Side-chain swaps in a minibinder against a Hymenobacter DUF4369 protein

The target is a DUF4369 domain-containing protein from Hymenobacter sp.

Target sequence: MKILCFVLLLLTGGAANAQRIAAKKGLITVDGQPYARFESDGASTLYISSLQNERLFVVKEMVLPNLVVAGVGHSSGNVRYLQYVFTASHTVVETPFPSTEVYFRSITPARQIYAARLFQNGTLDPKAVADFVTNNGTPFSDRQRQLAPLPATSTE

Starting binder sequence: EFDGEGLTKSLKEVKKVLKSGKYDNVELVKFEDDQVAIMFRNDKDKDARRPVEFDDEKEAKKAFDAIAKSGKMKAKSKFIAVQ

Backbone model:
């Protein structure tokens, strides 16, 4: 566990310090080298493909309302997260919206995709994807189900 | 939109955003990574923030200028470095 935490911190710091990631003209690049392809719907969805144009997964910005009918905790503010849906397996992975970014842009998922090293040689690395699933899960959807509407008797 | 010919993805998206009627502010922005965008905002809804990214800075400026001249939105003509 300590080694995994150290590696995760190094990857985050290393990616921020050492690499220029770009998402332009349908191409995610790392230091100018092609890494993956993308297509934006122009809103909150990014379709990710291999360098050979095979569609692999979709990333969408999700907004989870933080208001609760009962007067407990948060009365304002939305929780934002990124939802990854892998085309072949239908596997879902959820990550927090990055604290270092304000707006959902094409670069937003591109940074996470590279940080997780999801691609190798222009297509998905199965081991990296498995690790991505294990490390993240679906905590936002799970939380939303746990916060199902409160009984009406609690409004008093 | 006419027949889609001559319009980029970015211009088509700007047209959709304008049709939505959801926004009252428009800004021309450049992010820290030199990515240029037209940012739409709503003064009454802080969550209503929508960047439309452009590959071509000249195209973004022309679209922004056209929106600003229409008088339908508050316009800020400046590049803002966004983290």
């Amino acid at each position: 566990m300590k080694i995994l935490c150290f590696v995760l911190l190094l990857l985050t710091g290393g990616a921020a310090n050492a690499q220029r990631i770009a998402a332009k003209k349908g191409l995610i690049t790392v230091d100018g080298q092609p890494y993956a392809r993308f297509e934006s719907d122009g809103a909150s969805t990014l379709y990710i493909s291999s360098l050979q144009n095979e569609r692999l997964f979709v990333v969408k910005e999700m907004v989870l309302p933080n208001l609760v009918v009962a007067g407990v905790g948060h009365s304002s503010g939305n929780v934002r997260y990124l939802q990854y849906v892998f085309t072949a397996s239908h596997t879902v992975v959820e990550t927090p919206f990055p604290s270092t970014e304000v707006y959902f842009r094409s670069i937003t998922p591109a940074r996470q995709i590279y940080a997780a090293r999801l691609f190798q040689n222009g297509t998905l690395d199965p081991k990296a994807v498995a690790d991505f699933v294990t490390n993240n899960g679906t905590p936002f959807s799970d939380r939303q189900r746990q916060l199902a509407p409160l009984p009406a008797t609690s409004t008093e | 939109e006419f027949d889609g010919e001559g319009l980029t993805k970015s211009l088509k998206e700007v047209k959709k955003v304008l049709k939505s009627g959801k926004y009252d502010n428009v800004e021309l922005v450049k992010f820290e990574d030199d990515q240029v965008a037209i940012m739409f905002r709503n003064d009454k809804d802080k969550d209503a923030r929508r960047p439309v990214e452009f590959d071509d800075e000249k195209e973004a400026k022309k679209a922004f200028d056209a929106i600003a001249k229409s008088g339908k939105m508050k316009a800020k003509s400046k590049f803002i470095a966004v983290q």

All structures and outcomes here are computed rather than measured, with each change in binding reflecting how a prediction rates that variant's interface.

Trial 1. How does F31D, in the binder's first strand, compare with the starting design, which serves as the reference?

Result: It ranks worse and is dropped. Binder F31 lies against target Y103 and R105, whereas the variant cannot be placed reliably. Aspartate could in principle pair with arginine, but that apparently does not make up for losing a broad aromatic surface.

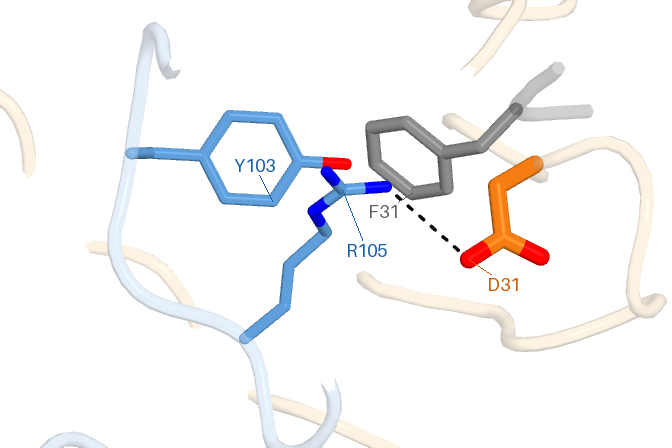
F31D near target Y103 and R105, with the old side chain gray, the new one orange and target residues blue. Here and below, any dashes link polar atoms that lie close in one sampled model; some don't hold up in repeat predictions, and the text doesn't count them.

Trial 2. What does E13N+Q35S+V82L do?

Result: The variant ranks worse, with an uncertain placement, and the reference stays. In the reference, the binder's helical E13 rests on target G42, Q35 rests on target R105, and V82 has no steady partner. Shortening both contacting side chains may cost surface, but no swap is isolated.

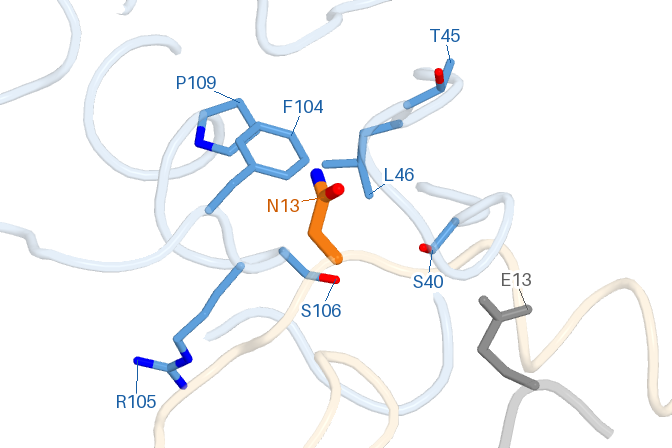
E13N, overlaid on the earlier pose, with target residues including S40, F104 and R105.

Trial 3. How does Q35N+M39Q+R50K fare?

Result: It ranks far better and becomes the reference. On the binder's second strand, N35 leaves target R105 to hydrogen-bond with the target's A23 backbone and lie against its K24, while Q39 only grazes target Y103, which methionine leaned on. In the binder's loop, K50 gives up arginine's hydrogen bond to the target's G42 backbone, keeps target A43, and adds target S44 and a salt bridge to target E61.

Binder A48 also takes up target Y103 as binder F31 leaves it. The new polar pairings plausibly help, though the swaps share the credit.

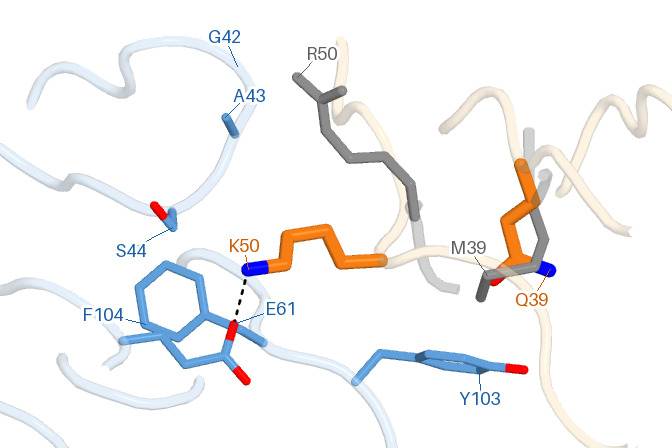
R50K and M39Q with target residues including A43, S44, E61 and Y103.

Trial 4. What follows from K78M, in the binder's third strand?

Result: The design ranks far worse, and the swap is not kept. Neither side chain touches the target steadily, yet the binder shifts. Its K50 loses the salt bridge to target E61, and its F31, R49 and I80 replace A48 against target Y103. The contacts do not explain why this swap moves the binder.

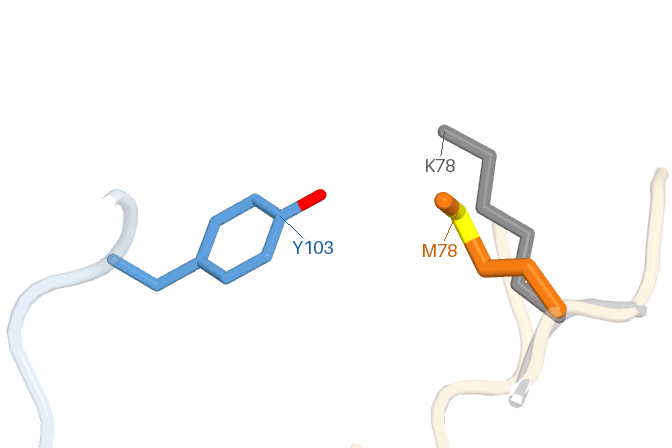
K78M and target Y103, with the old binder overlaid on the new pose.

Trial 5. Where does N35F+D55F rank?

Result: Far worse, so the reference stands. Binder N35 and D55 hydrogen-bond to the target backbone at A23 and K25, respectively, and the variant has no dependable placement. Phenylalanine side chains are bulky and cannot form those bonds, so they probably suit this lysine-rich patch poorly.

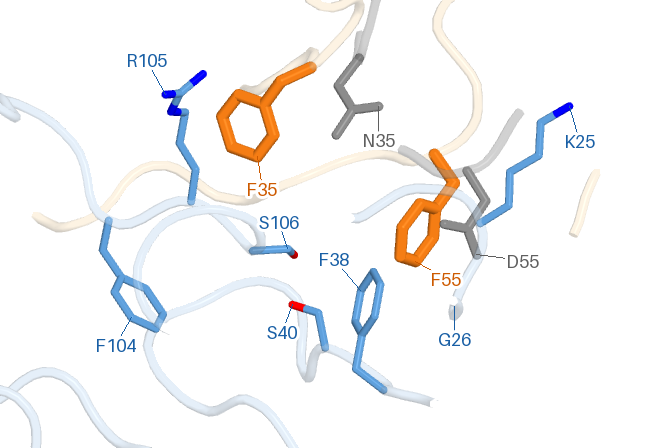
N35F and D55F with target residues including K25, G26 and R105.

Trial 6. What happens with K50P in the binder's loop?

Result: This swap ranks better and is carried into a new reference. Proline forfeits the salt bridge to target E61, but keeps target A43 and S44 and adds target F104. Binder R49 now hydrogen-bonds to the target's G42 backbone, and binder I80 meets target Y103 as A48 lets go. A compact ring that stiffens the loop and lies against phenylalanine seems to outweigh the charge pair.

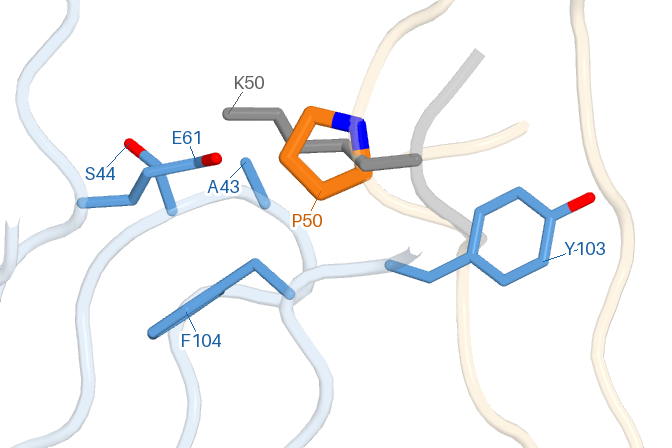
K50P with target A43, S44, E61, Y103 and F104.

Trial 7. How does I80M, in the third strand, compare?

Result: It ranks about the same, leaving the reference in place. Both side chains lie against target Y103, although binder N35 loses its close fit against target K24. Either hydrophobic shape appears able to cover the tyrosine.

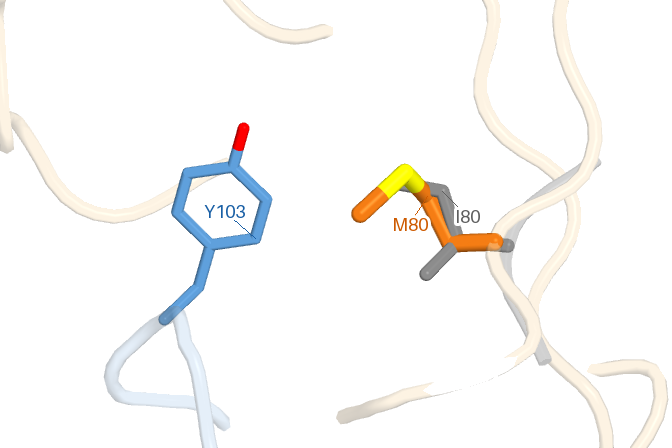
I80M beside target Y103.

Trial 8. What comes of E13T+K78M?

Result: The pair ranks better, and both swaps enter the reference. Binder T13 rests on target G42 as glutamate did, while M78 loses lysine's faint touch on target Y103. Binder E53 settles against target S106 but loses its salt bridge to target R105, and binder N35 fits less closely against target K24.

Removing a negative charge near target D41 might help. However, E13T is not tried alone, and K78M ranks far worse by itself on an earlier reference, so its effect may depend on context.

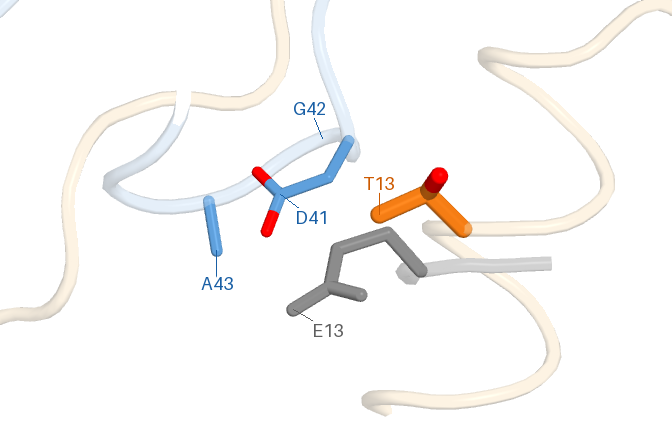
E13T with target D41, G42 and A43.

Trial 9. How does D34G+P50W+A81L turn out?

Result: It ranks far worse and is set aside. Binder W50 keeps target A43 and S44 but loses proline's contact with target F104. The binder shifts, breaking the hydrogen bonds from its N35 to target K24 and from its R49 to target G42. Tryptophan may be too large here. Binder positions 34 and 81 have no steady target contact before or after, but could still contribute, for instance if glycine loosens the strand.

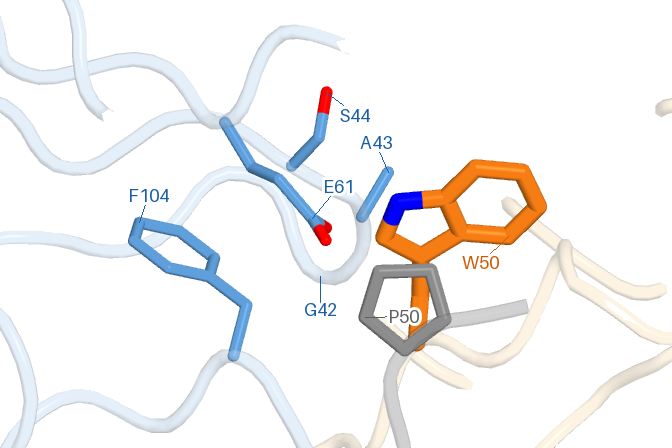
P50W with target G42, A43, S44, E61 and F104.

Trial 10. What is the effect of D33F+R49E+D55P, all in binder loops?

Result: The combination ranks far worse and is discarded. In the reference, binder D33 forms a salt bridge with target R105, while binder R49 and D55 hydrogen-bond to the target backbone at G42 and K25. The variant's position is unresolved. Removing acids that face basic target residues and reversing a charge near target D41 could each hurt.

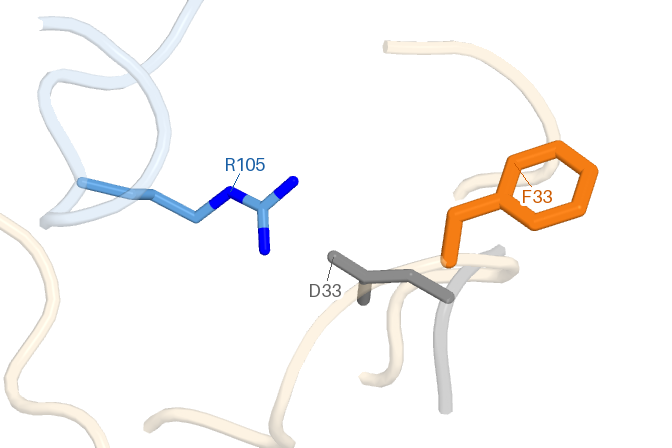
D33F and target R105, with the variant overlaid on the earlier pose.

Trial 11. How does the loop respond to P50H+E53D?

Result: With these swaps the design ranks far worse and has no trustworthy placement, so the reference holds. Binder E53 lies along target R105 and hydrogen-bonds to both the backbone and side chain of target S106. Aspartate keeps the charge but may fall short, while histidine may disturb proline's fit against target F104.

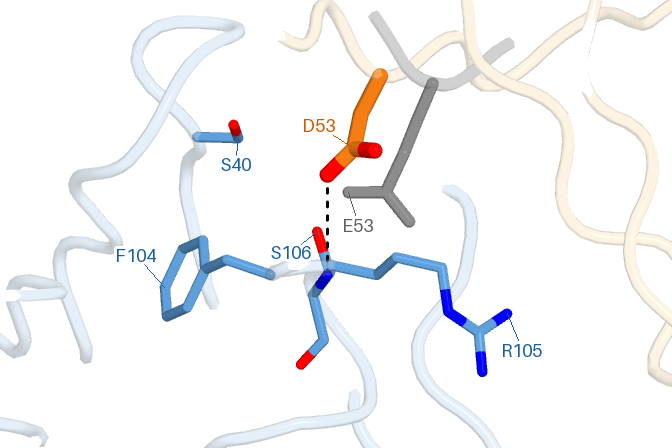
E53D with target S40, F104, R105 and S106.

Trial 12. Where does D33A+D55N+Q83L land?

Result: It ranks far worse and is not adopted. The swaps remove the charge pairing binder D33 with target R105, neutralize binder D55 beside target K24 and K25, and replace the terminal Q83, which only brushes target E101 and R105. Lost charge attraction is a plausible cause, but the variant's contacts cannot be read reliably.

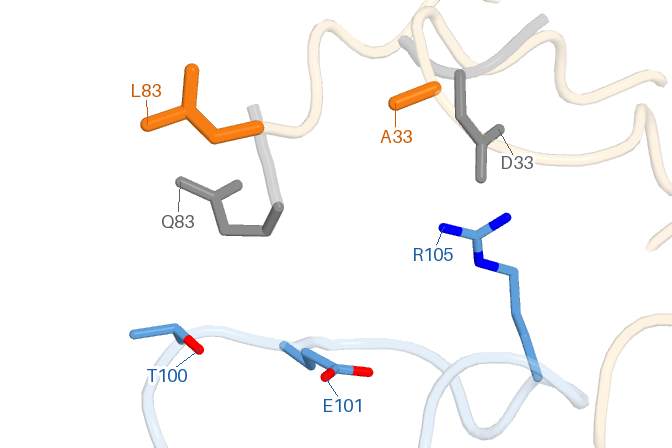
Q83L and D33A, overlaid on the earlier pose, with target T100, E101 and R105.

Trial 13. What does N35L do in the second strand?

Result: Leucine ranks far worse, so asparagine stays. Binder N35 hydrogen-bonds to target K24, whereas L35 merely grazes target R105. Binder R49, P50 and I80 also lose touch with target A43, S44 and Y103, respectively. The two side chains are similar in size, which suggests that the polar amide helps seat the binder.

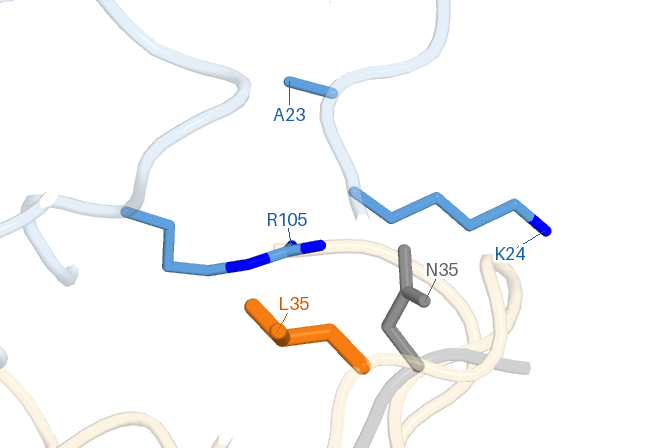
N35L with target A23, K24 and R105.

Trial 14. How does the loop swap P51W compare?

Result: It ranks far worse, and the reference is unchanged. Binder P51 rests on target Y103, but the variant finds no convincing placement. Tryptophan may crowd the site, and it also removes proline's restraint on the backbone.

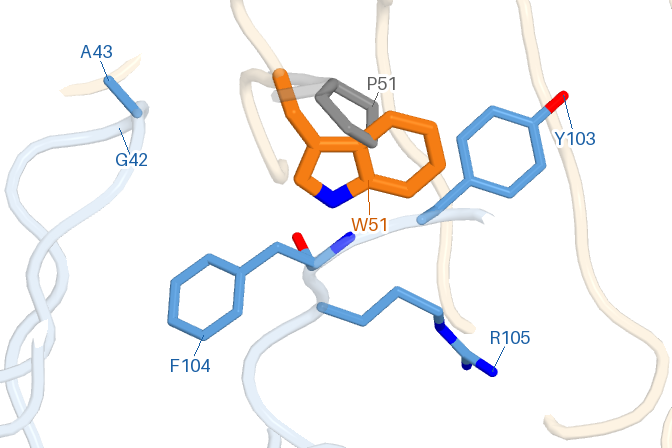
P51W with target G42, A43, Y103, F104 and R105.

Trial 15. What happens with P50M+E53Y?

Result: The pair ranks far worse and is left behind, its position on the target uncertain. Flexible methionine replaces the binder ring that meets target A43, S44 and F104, and bulky tyrosine replaces the carboxylate that hydrogen-bonds to target S106. Either change could be responsible.

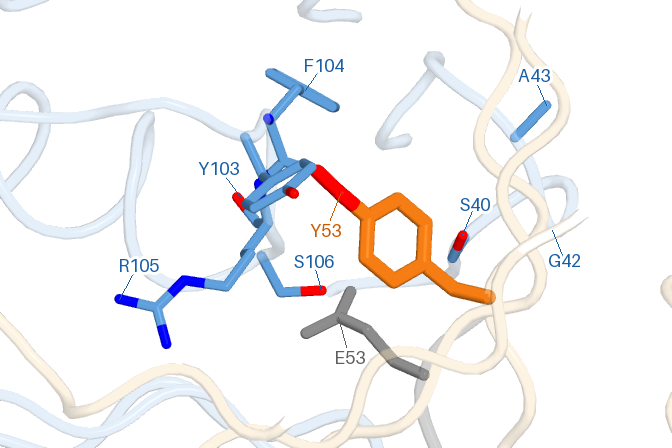
E53Y with target residues including F104, R105 and S106.

Trial 16. How does P51A fare?

Result: Alanine ranks far worse, and proline is retained. Binder A51 leaves target Y103 and only skims target G42 and A43. Binder T13 and Q39 gain hydrogen bonds to target D41 and Y103, but binder N35 and R49 lose theirs. Since smaller and larger replacements both rank far worse, proline's shape and rigidity probably matter.

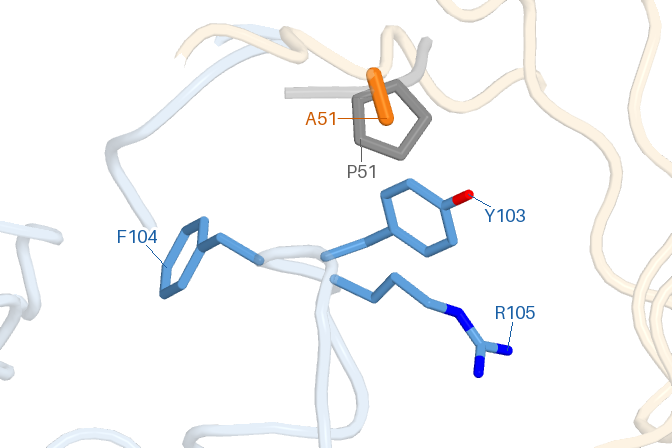
P51A with target Y103, F104 and R105.

The best design is the reference from trial 8, carrying E13T+Q35N+M39Q+R50P+K78M. It ranks far better than the start, and its interface is predicted with confidence.

Final binder sequence: EFDGEGLTKSLKTVKKVLKSGKYDNVELVKFEDDNVAIQFRNDKDKDARPPVEFDDEKEAKKAFDAIAKSGKMKAKSMFIAVQ

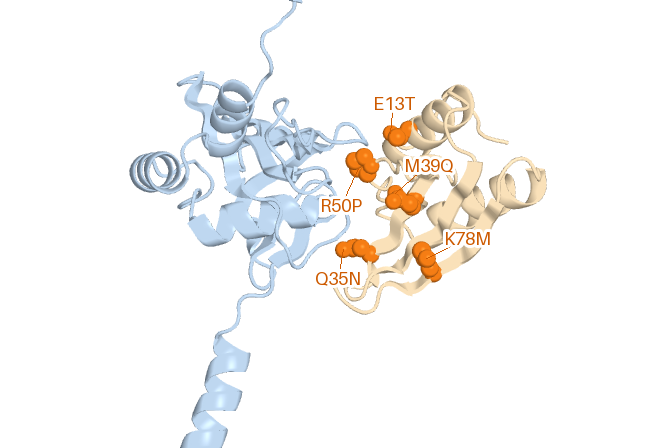
The final complex, with the target pale blue, the binder pale orange and side chains that differ from the start as orange spheres.

The predictions favor a binder that covers the target's exposed aromatic residues with rings and hydrophobic side chains. Binder P50 meets target F104, while binder F31, P51 and I80, joined by Q39, surround target Y103. Methionine serves about as well at binder position 80.

Around that center, the predictions favor polar partners. Binder N35 hydrogen-bonds to target K24, and the binder's acidic D33, E53 and D55 meet target R105, S106 and K25, respectively. Binder R49 and T13 engage target G42, and binder K9 pairs with target E39. Support for keeping binder D33, R49, E53 and D55 comes only from combined swaps, and K9 is untested.

The clearest things to avoid in the binder, by these predictions, are aspartate at 31, leucine at 35, and alanine or tryptophan at 51. More tentatively, they disfavor bulky rings at 50 and the removal of acids facing the target's basic residues.